Q: What surface of the target does this nanobody cover? The target is a bacterial thioesterase domain-containing protein.

Target sequence: MLTDKEKLKLLETHKPPCLDTLKGRATQLNSEKQTVIMEFDAVPEFCHSEAQIVQGGFITGMMDTCMAHLLIALLDFKFNPMSLDINVSFLAPAHPGILVAEAKILRIGKSIAFLSSTLSQGEKLVATSTSTIKLIPRL

Starting nanobody: EVQLVESGGGLVQPGGSLTLSCAASGFTVEYAIMAWYRQAPGKKRELVAFILLFGSAVYMDSVKGRFTISRDNAKNSVYLQMNSLRAEDTAVYYCAAHDLDTLRRSWGQGTLVTVSS

Predicted structure:
């Protein structure tokens, strides 16, 4: 059985190309609490206005990726997650700099999982989300 | 009205331990990201640690393994356990939260920690 440290290393080693675009990485995994932390270095190119506010689509992508990483790690890299929906509440603006996503399991069924995630910048809660995710077995 | 009240600061020898407390009112810490900052004389205020909504904690590198942030929802309080204290940890420590209604950061008054022989 892989430890949380070993799972984090696998997530980093085999990260998808889109994670490089988002400038993100998984930094903490807690299998007992069923949570993961990802950090993202938001750059000015992610912004949509002269006020340097990170565009909501990037915020959504960061949380989506975070929920997917949690499932991949908790299910021992045996499933590909396929998002069926993502519902996002945007609560405060984010600016270039480090953004932190946290995800947790709401429920894991046989073929469907329900997850939630938050995104923050320091102690500022930028957004929250939920997602329904289909579990596709890997061969 | 949001209020944050820190306590537990004081004088401690190098290698010692101290627990800071932050009592919150005007909001529920369970539904907020709570943070500790510190400001040493002549330096910028810096983020030390924060605890996320699902309970994960994030630390600055210099305090990892020595400091632990925790949350007690029943007491509406956040704590910073500081172990293996060093002279460089000497600072005024501030509790902080973002008020979701006003979108403004709220600070406590601060509590002084002095690490000295």
């Amino acid at each position: 059985m892989l430890t949380d440290k070993e799972k984090l290393k696998l997530l980093e080693t085999h990260k998808p190309p889109c994670l490089d675009t988002l400038k993100g990485r998984a930094t903490q995994l807690n299998s007992e609490k069923q949570t993961v932390i990802m950090e993202f270095d938001a750059v000015p190119e992610f912004c949509h206005s002269e006020a340097q506010i990170v565009q909501g689509g990037f915020i959504t992508g960061m949380m989506d990726t975070c929920m997917a990483h949690l499932l991949i790690a908790l299910l021992d890299f045996k499933f590909n997650p396929m998002s069926l929906d993502i519902n996002v509440s945007f609560l405060a603006p984010a600016h270039p700099g480090i953004l932190v996503a946290e995800a947790k399991i709401l429920r894991i069924g046989k073929s469907i999982a329900f997850l939630s995630s938050t995104l923050s910048q320091g102690e500022k809660l930028v957004a929250t989300s939920t997602s329904t995710i289909k579990l596709i077995p890997r061969l | 009205e949001v209020q944050l009240v820190e306590s537990g600061g004081g004088l401690v020898q190098p290698g010692g331990s101290l627990t800071l407390s932050c009592a919150a009112s005007g909001f529920t810490v369970e539904y907020a990201i709570m943070a500790w900052y510190r400001q040493a004389p002549g330096k910028k205020r810096e983020l030390v640690a924060f605890i996320l909504l699902f309970g994960s904690a994030v630390y600055m590198d210099s305090v990892k393994g020595r400091f632990t942030i925790s949350r007690d929802n029943a007491k509406n309080s956040v704590y910073l356990q500081m172990n293996s204290l060093r002279a460089e940890d000497t600072a005024v420590y501030y509790c902080a939260a973002h008020d979701l209604d006003t979108l403004r950061r709220s600070w406590g008054q601060g509590t002084l920690v002095t690490v000295s022989s």

A: It covers several strands and an adjoining loop. With each chain numbered sequentially, not by an antibody scheme, the binder's CDR2 lies against the strands around target Glu102, while CDR1, CDR3 and framework Tyr37 meet target Glu123 in the loop. All structures and binding outcomes here are computed, not measured.

Q: Judge the Leu52Ser and Phe54Gln variant: does binding drop?

A: Yes, predicted binding drops sharply. In CDR2, Leu52 rests against target Ile37 and Glu102, while Phe54 spans target Glu102 to Lys104 and Ser116 to Thr118. The variant has no reliable pose, plausibly because smaller, polar side chains cannot supply that packing. The starting design remains the current lead.

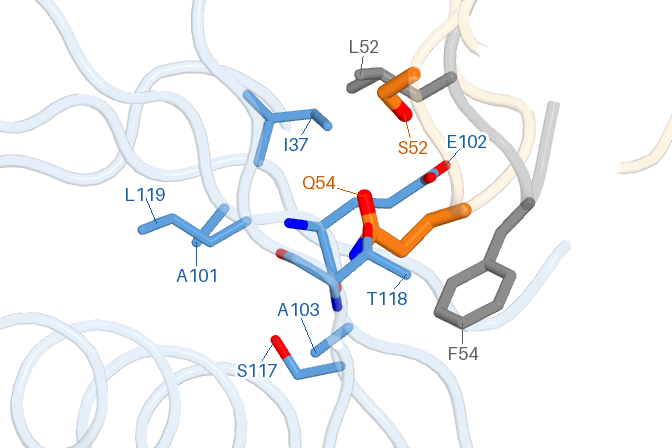
Leu52Ser and Phe54Gln overlaid on the earlier pose near target Ile37, Glu102 and Thr118, with old side chains gray, new ones orange and target residues blue. The close-ups each come from a single predicted structure, whose polar contacts are dashed; the text counts only contacts that most of the models share.

Q: Will the target be bound less tightly after Tyr31Phe and Asp101Leu?

A: Yes, far less tightly in the prediction. Neither Tyr31 in CDR1 nor Asp101 in CDR3 touches the target consistently, yet the variant cannot be placed with confidence. The contacts do not explain this.

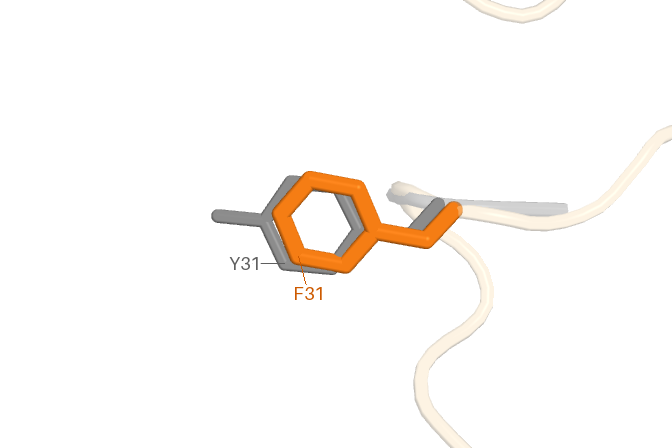
Tyr31Phe overlaid on the earlier pose, with no target residue close enough to draw.

Q: Could Arg105Lys weaken the interaction?

A: Yes, it is expected to weaken it greatly. Arg105 in CDR3 lies against target Glu123 and forms a salt bridge with it. Lysine keeps the charge but yields no dependable pose, suggesting that arginine's reach or its broad guanidinium group matters.

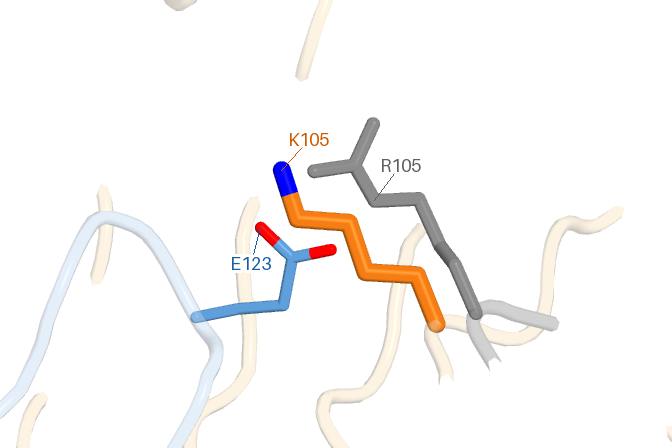
Arg105Lys overlaid on the earlier pose beside target Glu123.

Q: Before I order Leu52Arg with Ala96Val, tell me: does the pair hurt binding?

A: Yes, predicted binding suffers badly. A long, charged side chain replaces the leucine against target Ile37, and valine adds bulk where CDR3's Ala96 only grazes target Glu123. No clear binding mode emerges, and either replacement could be responsible.

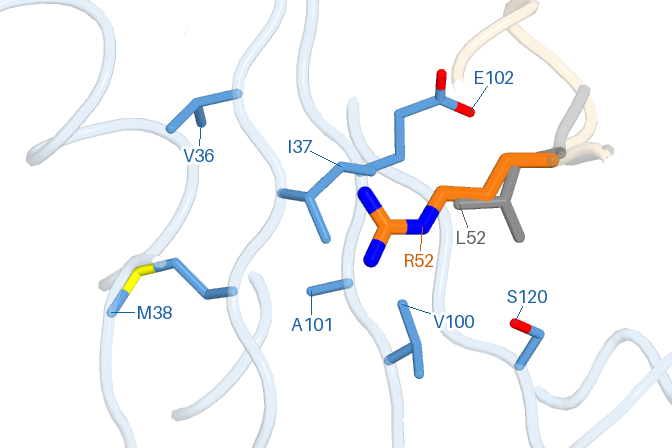
Leu52Arg overlaid on the earlier pose near target Ile37, Val100 and Glu102.

Q: Judge Phe54Trp with Gly55Gln: does binding drop?

A: Yes, modelled binding falls steeply. Tryptophan may be too large for Phe54's site across the strands, or glutamine may crowd CDR2 where Gly55 brushes target Lys33 and Glu102. Without a trustworthy pose, both remain guesses.

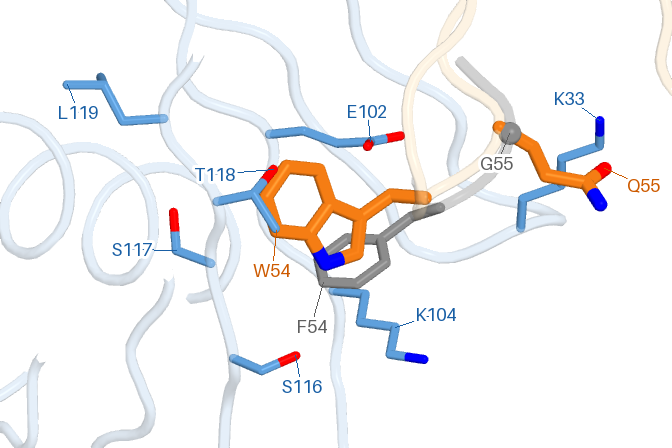
Phe54Trp and Gly55Gln overlaid on the earlier pose near target Lys33, Glu102 and Lys104.

Q: Will the target be bound less tightly after Thr28Asp and Phe50His?

A: No, more tightly by prediction, and this becomes the current lead. Phe50 in CDR2 only skims target Val100 and Gly122, whereas His50 settles against Gly122 and hydrogen-bonds to its backbone. A ring with polar nitrogens seems to suit this loop. Binder position 28 in CDR1 makes no steady contact either way, though its contribution cannot be excluded.

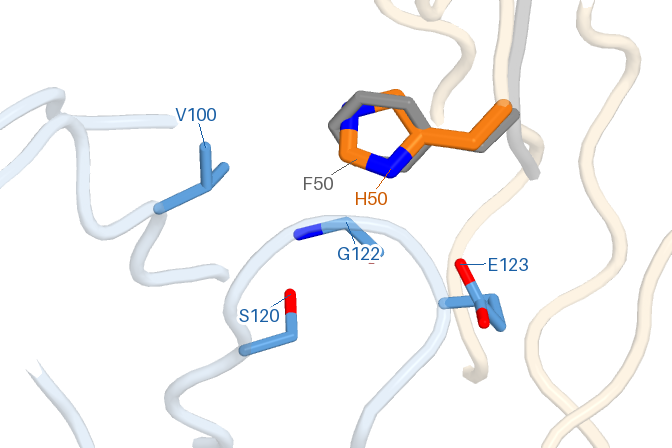
Phe50His near target Val100, Gly122 and Glu123.

Q: Could Ala96Lys, Ala97Asn and Arg105Asp weaken the interaction?

A: Yes, a large weakening is predicted. Both CDR3 alanines lightly touch target Glu123, and Arg105 pairs with its charge. The variant has no convincing pose. Aspartate probably repels that glutamate, and the two larger residues may add crowding.

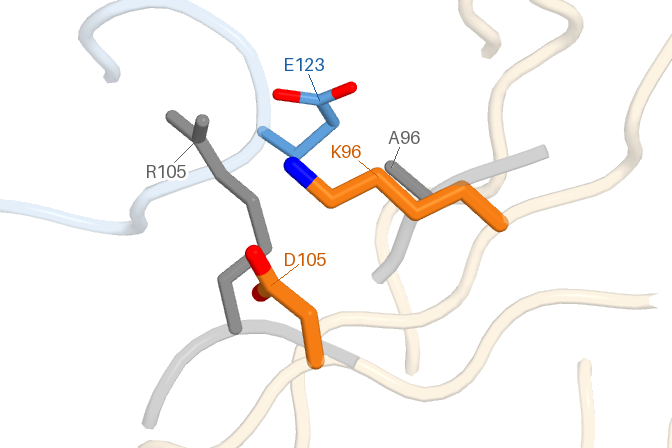
Ala96Lys and Arg105Asp beside target Glu123.

Q: Before I order Met34Val, Leu100Lys and Asp101Asn together, do they hurt binding?

A: No, they are predicted to help, and all three join the current lead. In CDR3, Leu100 rests on target Leu91, while Lys100 has no lasting partner. Binder positions 34, in CDR1, and 101 lack steady contacts before and after, so the contacts leave this gain unexplained.

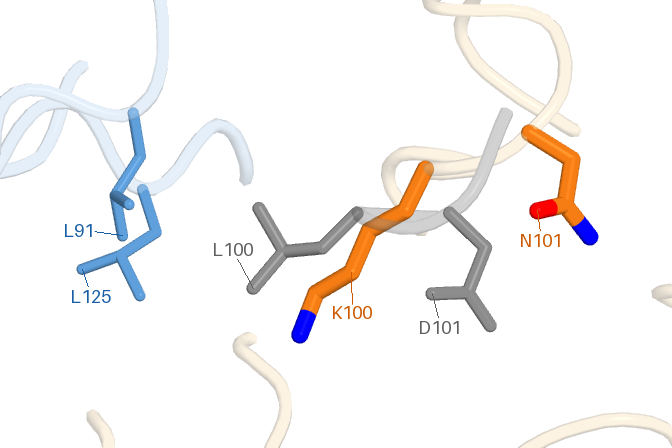
Leu100Lys and Asp101Asn with target Leu91 and Leu125.

Q: Judge Phe54Gln alone: does binding drop?

A: Yes, computed binding drops sharply. Phe54 covers target Glu102, Ala103, Lys104 and the neighboring strand, and its backbone hydrogen-bonds to Glu102. Glutamine could offer the same backbone bond but gives no reliable pose, which points to the flat, nonpolar ring as an anchor.

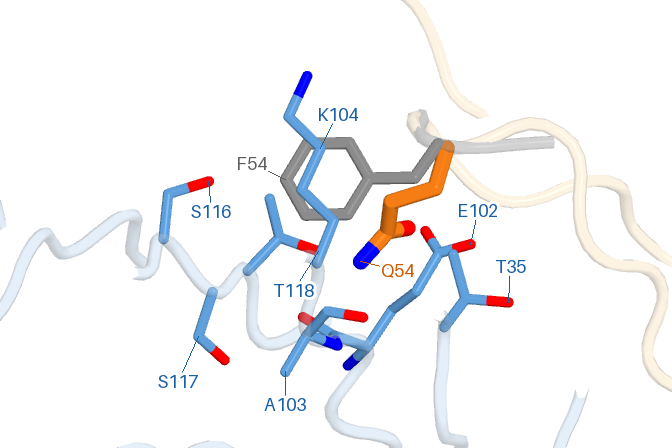
Phe54Gln overlaid on the earlier pose near target Glu102, Lys104 and Thr118.

Q: Will the target be bound less tightly after Ala35Lys, Ala57Ser and Ala97Val?

A: Yes, much less tightly, according to the prediction. Ser57 in CDR2 keeps the backbone hydrogen bond to target Gln28, and Val97, like alanine, just grazes target Glu123. In CDR1, Lys35 presses on target Gly122 and Glu123, where alanine hardly reaches. Meanwhile, binder His50 loses its hold on Gly122 and binder Ile33 leaves target Leu125. Lysine may be displacing its neighbors, though it is not tested alone.

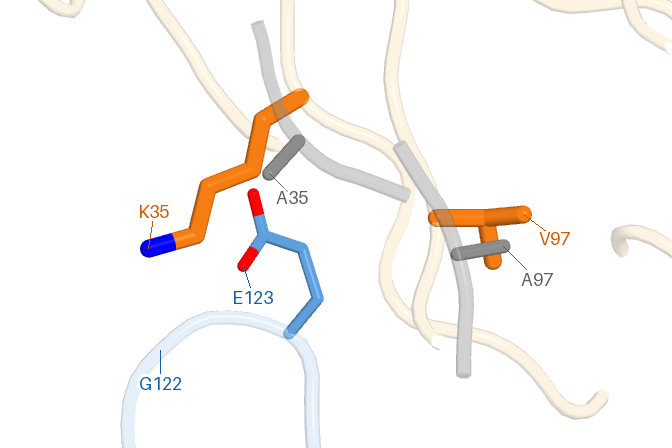
Ala35Lys and Ala97Val beside target Gly122 and Glu123.

Q: Could Ala35Tyr, Leu52Phe and Gly55Ser weaken the interaction?

A: Yes, they are expected to weaken it severely. Binder Ala35 sits near target Glu123, while binder Leu52 touches target Glu102 and binder Gly55 hydrogen-bonds to it through the backbone. All three grow, and no dependable pose results. Crowding is plausible, but this variant cannot show where.

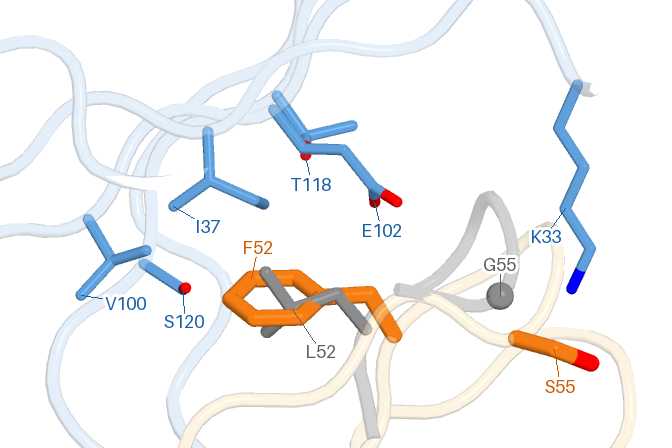
Leu52Phe and Gly55Ser overlaid on the earlier pose near target Lys33, Ile37 and Glu102.

Q: Before I order His50Phe with Lys100Leu, does restoring those starting residues hurt?

A: Yes, predicted binding suffers greatly. Phe50 lies against target Val100 and Gly122 but lacks histidine's hydrogen bond. Binder Leu100 and His98 gain contact with target Leu125, His98 also bonding to its backbone, and binder Arg105 shifts its packing from target Glu123 to Lys124. The added contacts apparently do not compensate, and the two replacements' effects cannot be separated.

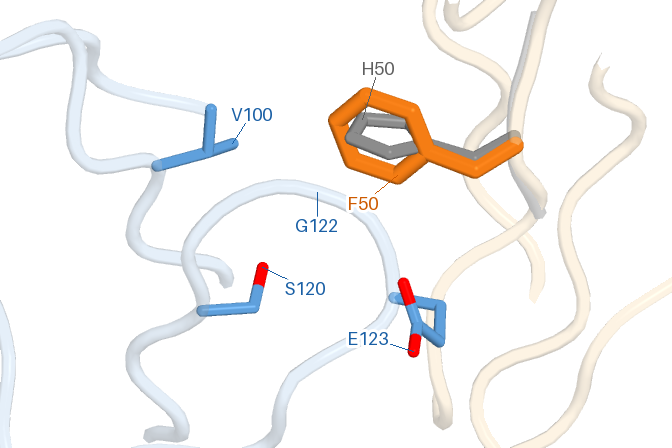
His50Phe near target Val100, Gly122 and Glu123.

Q: Judge Leu52Gln with Phe54Tyr: does binding drop?

A: Yes, it drops steeply in the model. Both original side chains lie against target Glu102, and the variant cannot be placed reliably. Tyrosine keeps the ring, but its hydroxyl may fit poorly, or glutamine may be too polar a substitute for leucine.

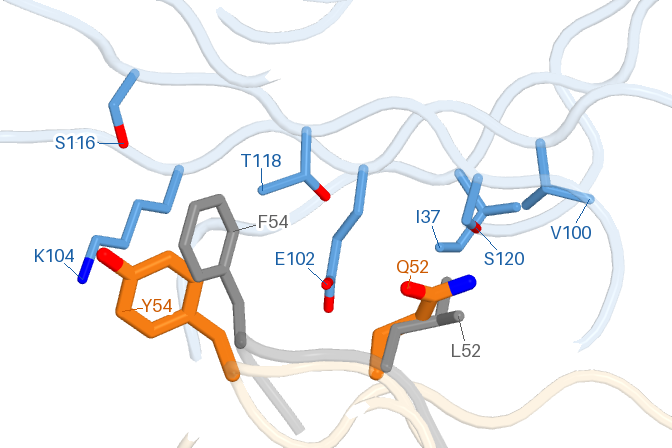
Leu52Gln and Phe54Tyr overlaid on the earlier pose near target Ile37, Glu102 and Lys104.

Q: Will the target be bound less tightly after Leu52Asn, Phe54Lys and His98Asp?

A: Yes, far weaker binding is predicted. CDR2 gives up two nonpolar side chains on the strands, and CDR3 gains an acid where His98 meets target Glu123 and Lys124. No clear pose remains, perhaps through both lost packing and repulsion from Glu123.

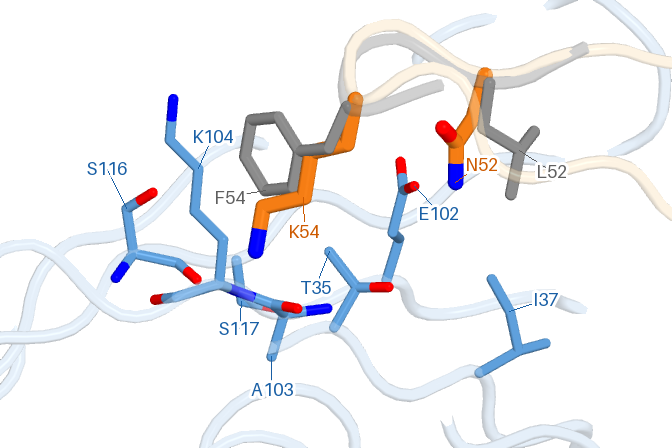
Leu52Asn and Phe54Lys overlaid on the earlier pose near target Ile37, Glu102 and Lys104.

Q: Could Leu52Phe alone weaken the interaction?

A: Unlikely; it is predicted to strengthen it, giving a new current lead. Where leucine touches target Glu102, phenylalanine lies on target Ile37 and Val100, a nonpolar patch that seems to suit the broader ring. Binder His50 moves its hydrogen bond from target Gly122 to Glu123, and binder Ile33 and Ala35 gain packing against target Ser120 and Glu123, respectively. Binder Arg105 loses its packing but keeps its salt bridge. The earlier loss with Leu52Phe therefore probably involves Ala35Tyr, Gly55Ser or both.

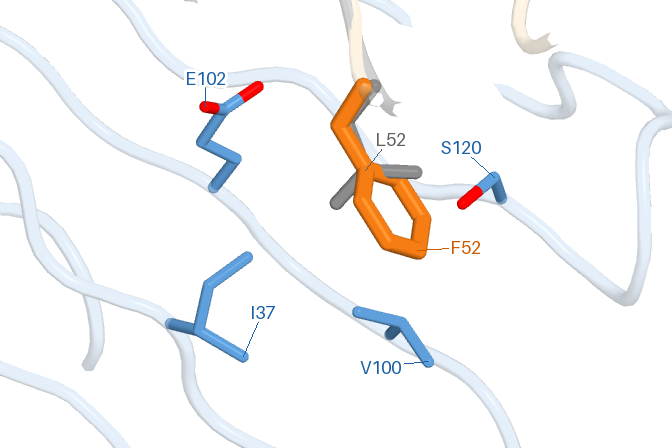
Leu52Phe near target Ile37, Val100 and Glu102.

Q: Before I order Phe54Trp, Ala57Arg and His98Asp, do they hurt binding?

A: Yes, computed binding suffers heavily, so the current lead stands. The variant enlarges the ring on the strands, adds bulk where binder Ala57 bonds to target Gln28, and puts an acid beside target Glu123. It has no trustworthy pose, and no single cause can be assigned.

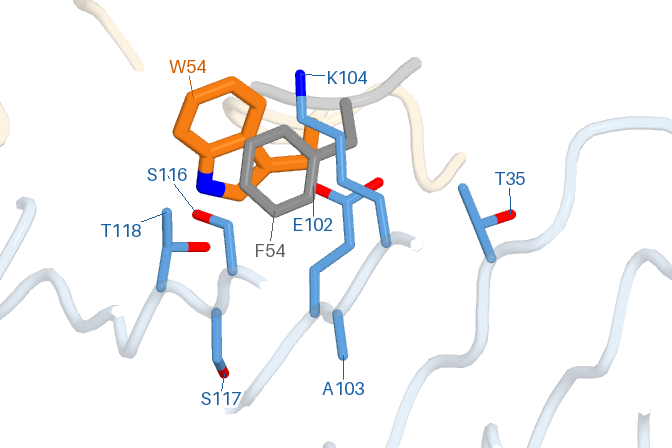
Phe54Trp overlaid on the earlier pose near target Glu102, Lys104 and Thr118.

Q: Which design is best overall?

A: The one carrying Thr28Asp, Met34Val, Phe50His, Leu52Phe, Leu100Lys and Asp101Asn. Its interface is confidently modelled, and its predicted binding is far better than the starting design's.

Final sequence: EVQLVESGGGLVQPGGSLTLSCAASGFDVEYAIVAWYRQAPGKKRELVAHIFLFGSAVYMDSVKGRFTISRDNAKNSVYLQMNSLRAEDTAVYYCAAHDKNTLRRSWGQGTLVTVSS

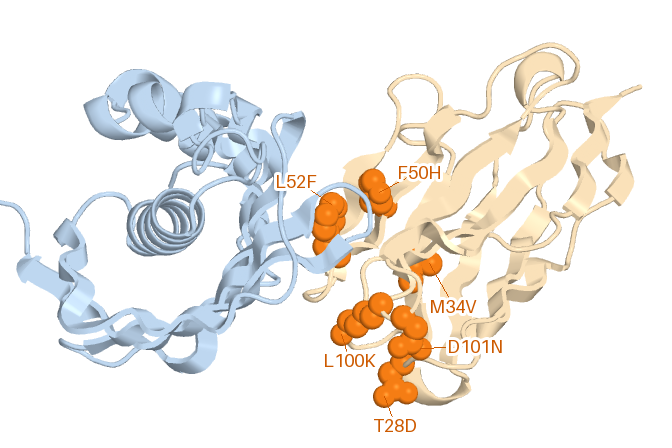
The whole final complex, with the target pale blue, the binder pale orange and side chains that differ from the start as orange spheres.

Q: What does this target want from a binder?

A: On the strands, the predictions favor phenylalanine at binder positions 52 and 54, each supported by a single replacement. Phe52 covers target Ile37 and Val100, and Phe54 spans the strands bearing target Glu102 and Thr118. The binder's backbone from Leu53 to Ser56, along with Ser56's hydroxyl, hydrogen-bonds to Glu102.

Around target Glu123, they favor polar partners: hydrogen bonds from binder Tyr37 and His50, and a salt bridge from Arg105, with Ile33 and His98 packed alongside.

They most clearly disfavor glutamine at binder position 54 and lysine at 105. Less certainly, because these replacements come in combinations, they argue against polar residues at 52, larger rings at 54, acids at 98 or 105, and added bulk at 35, 55, 57, 96 and 97.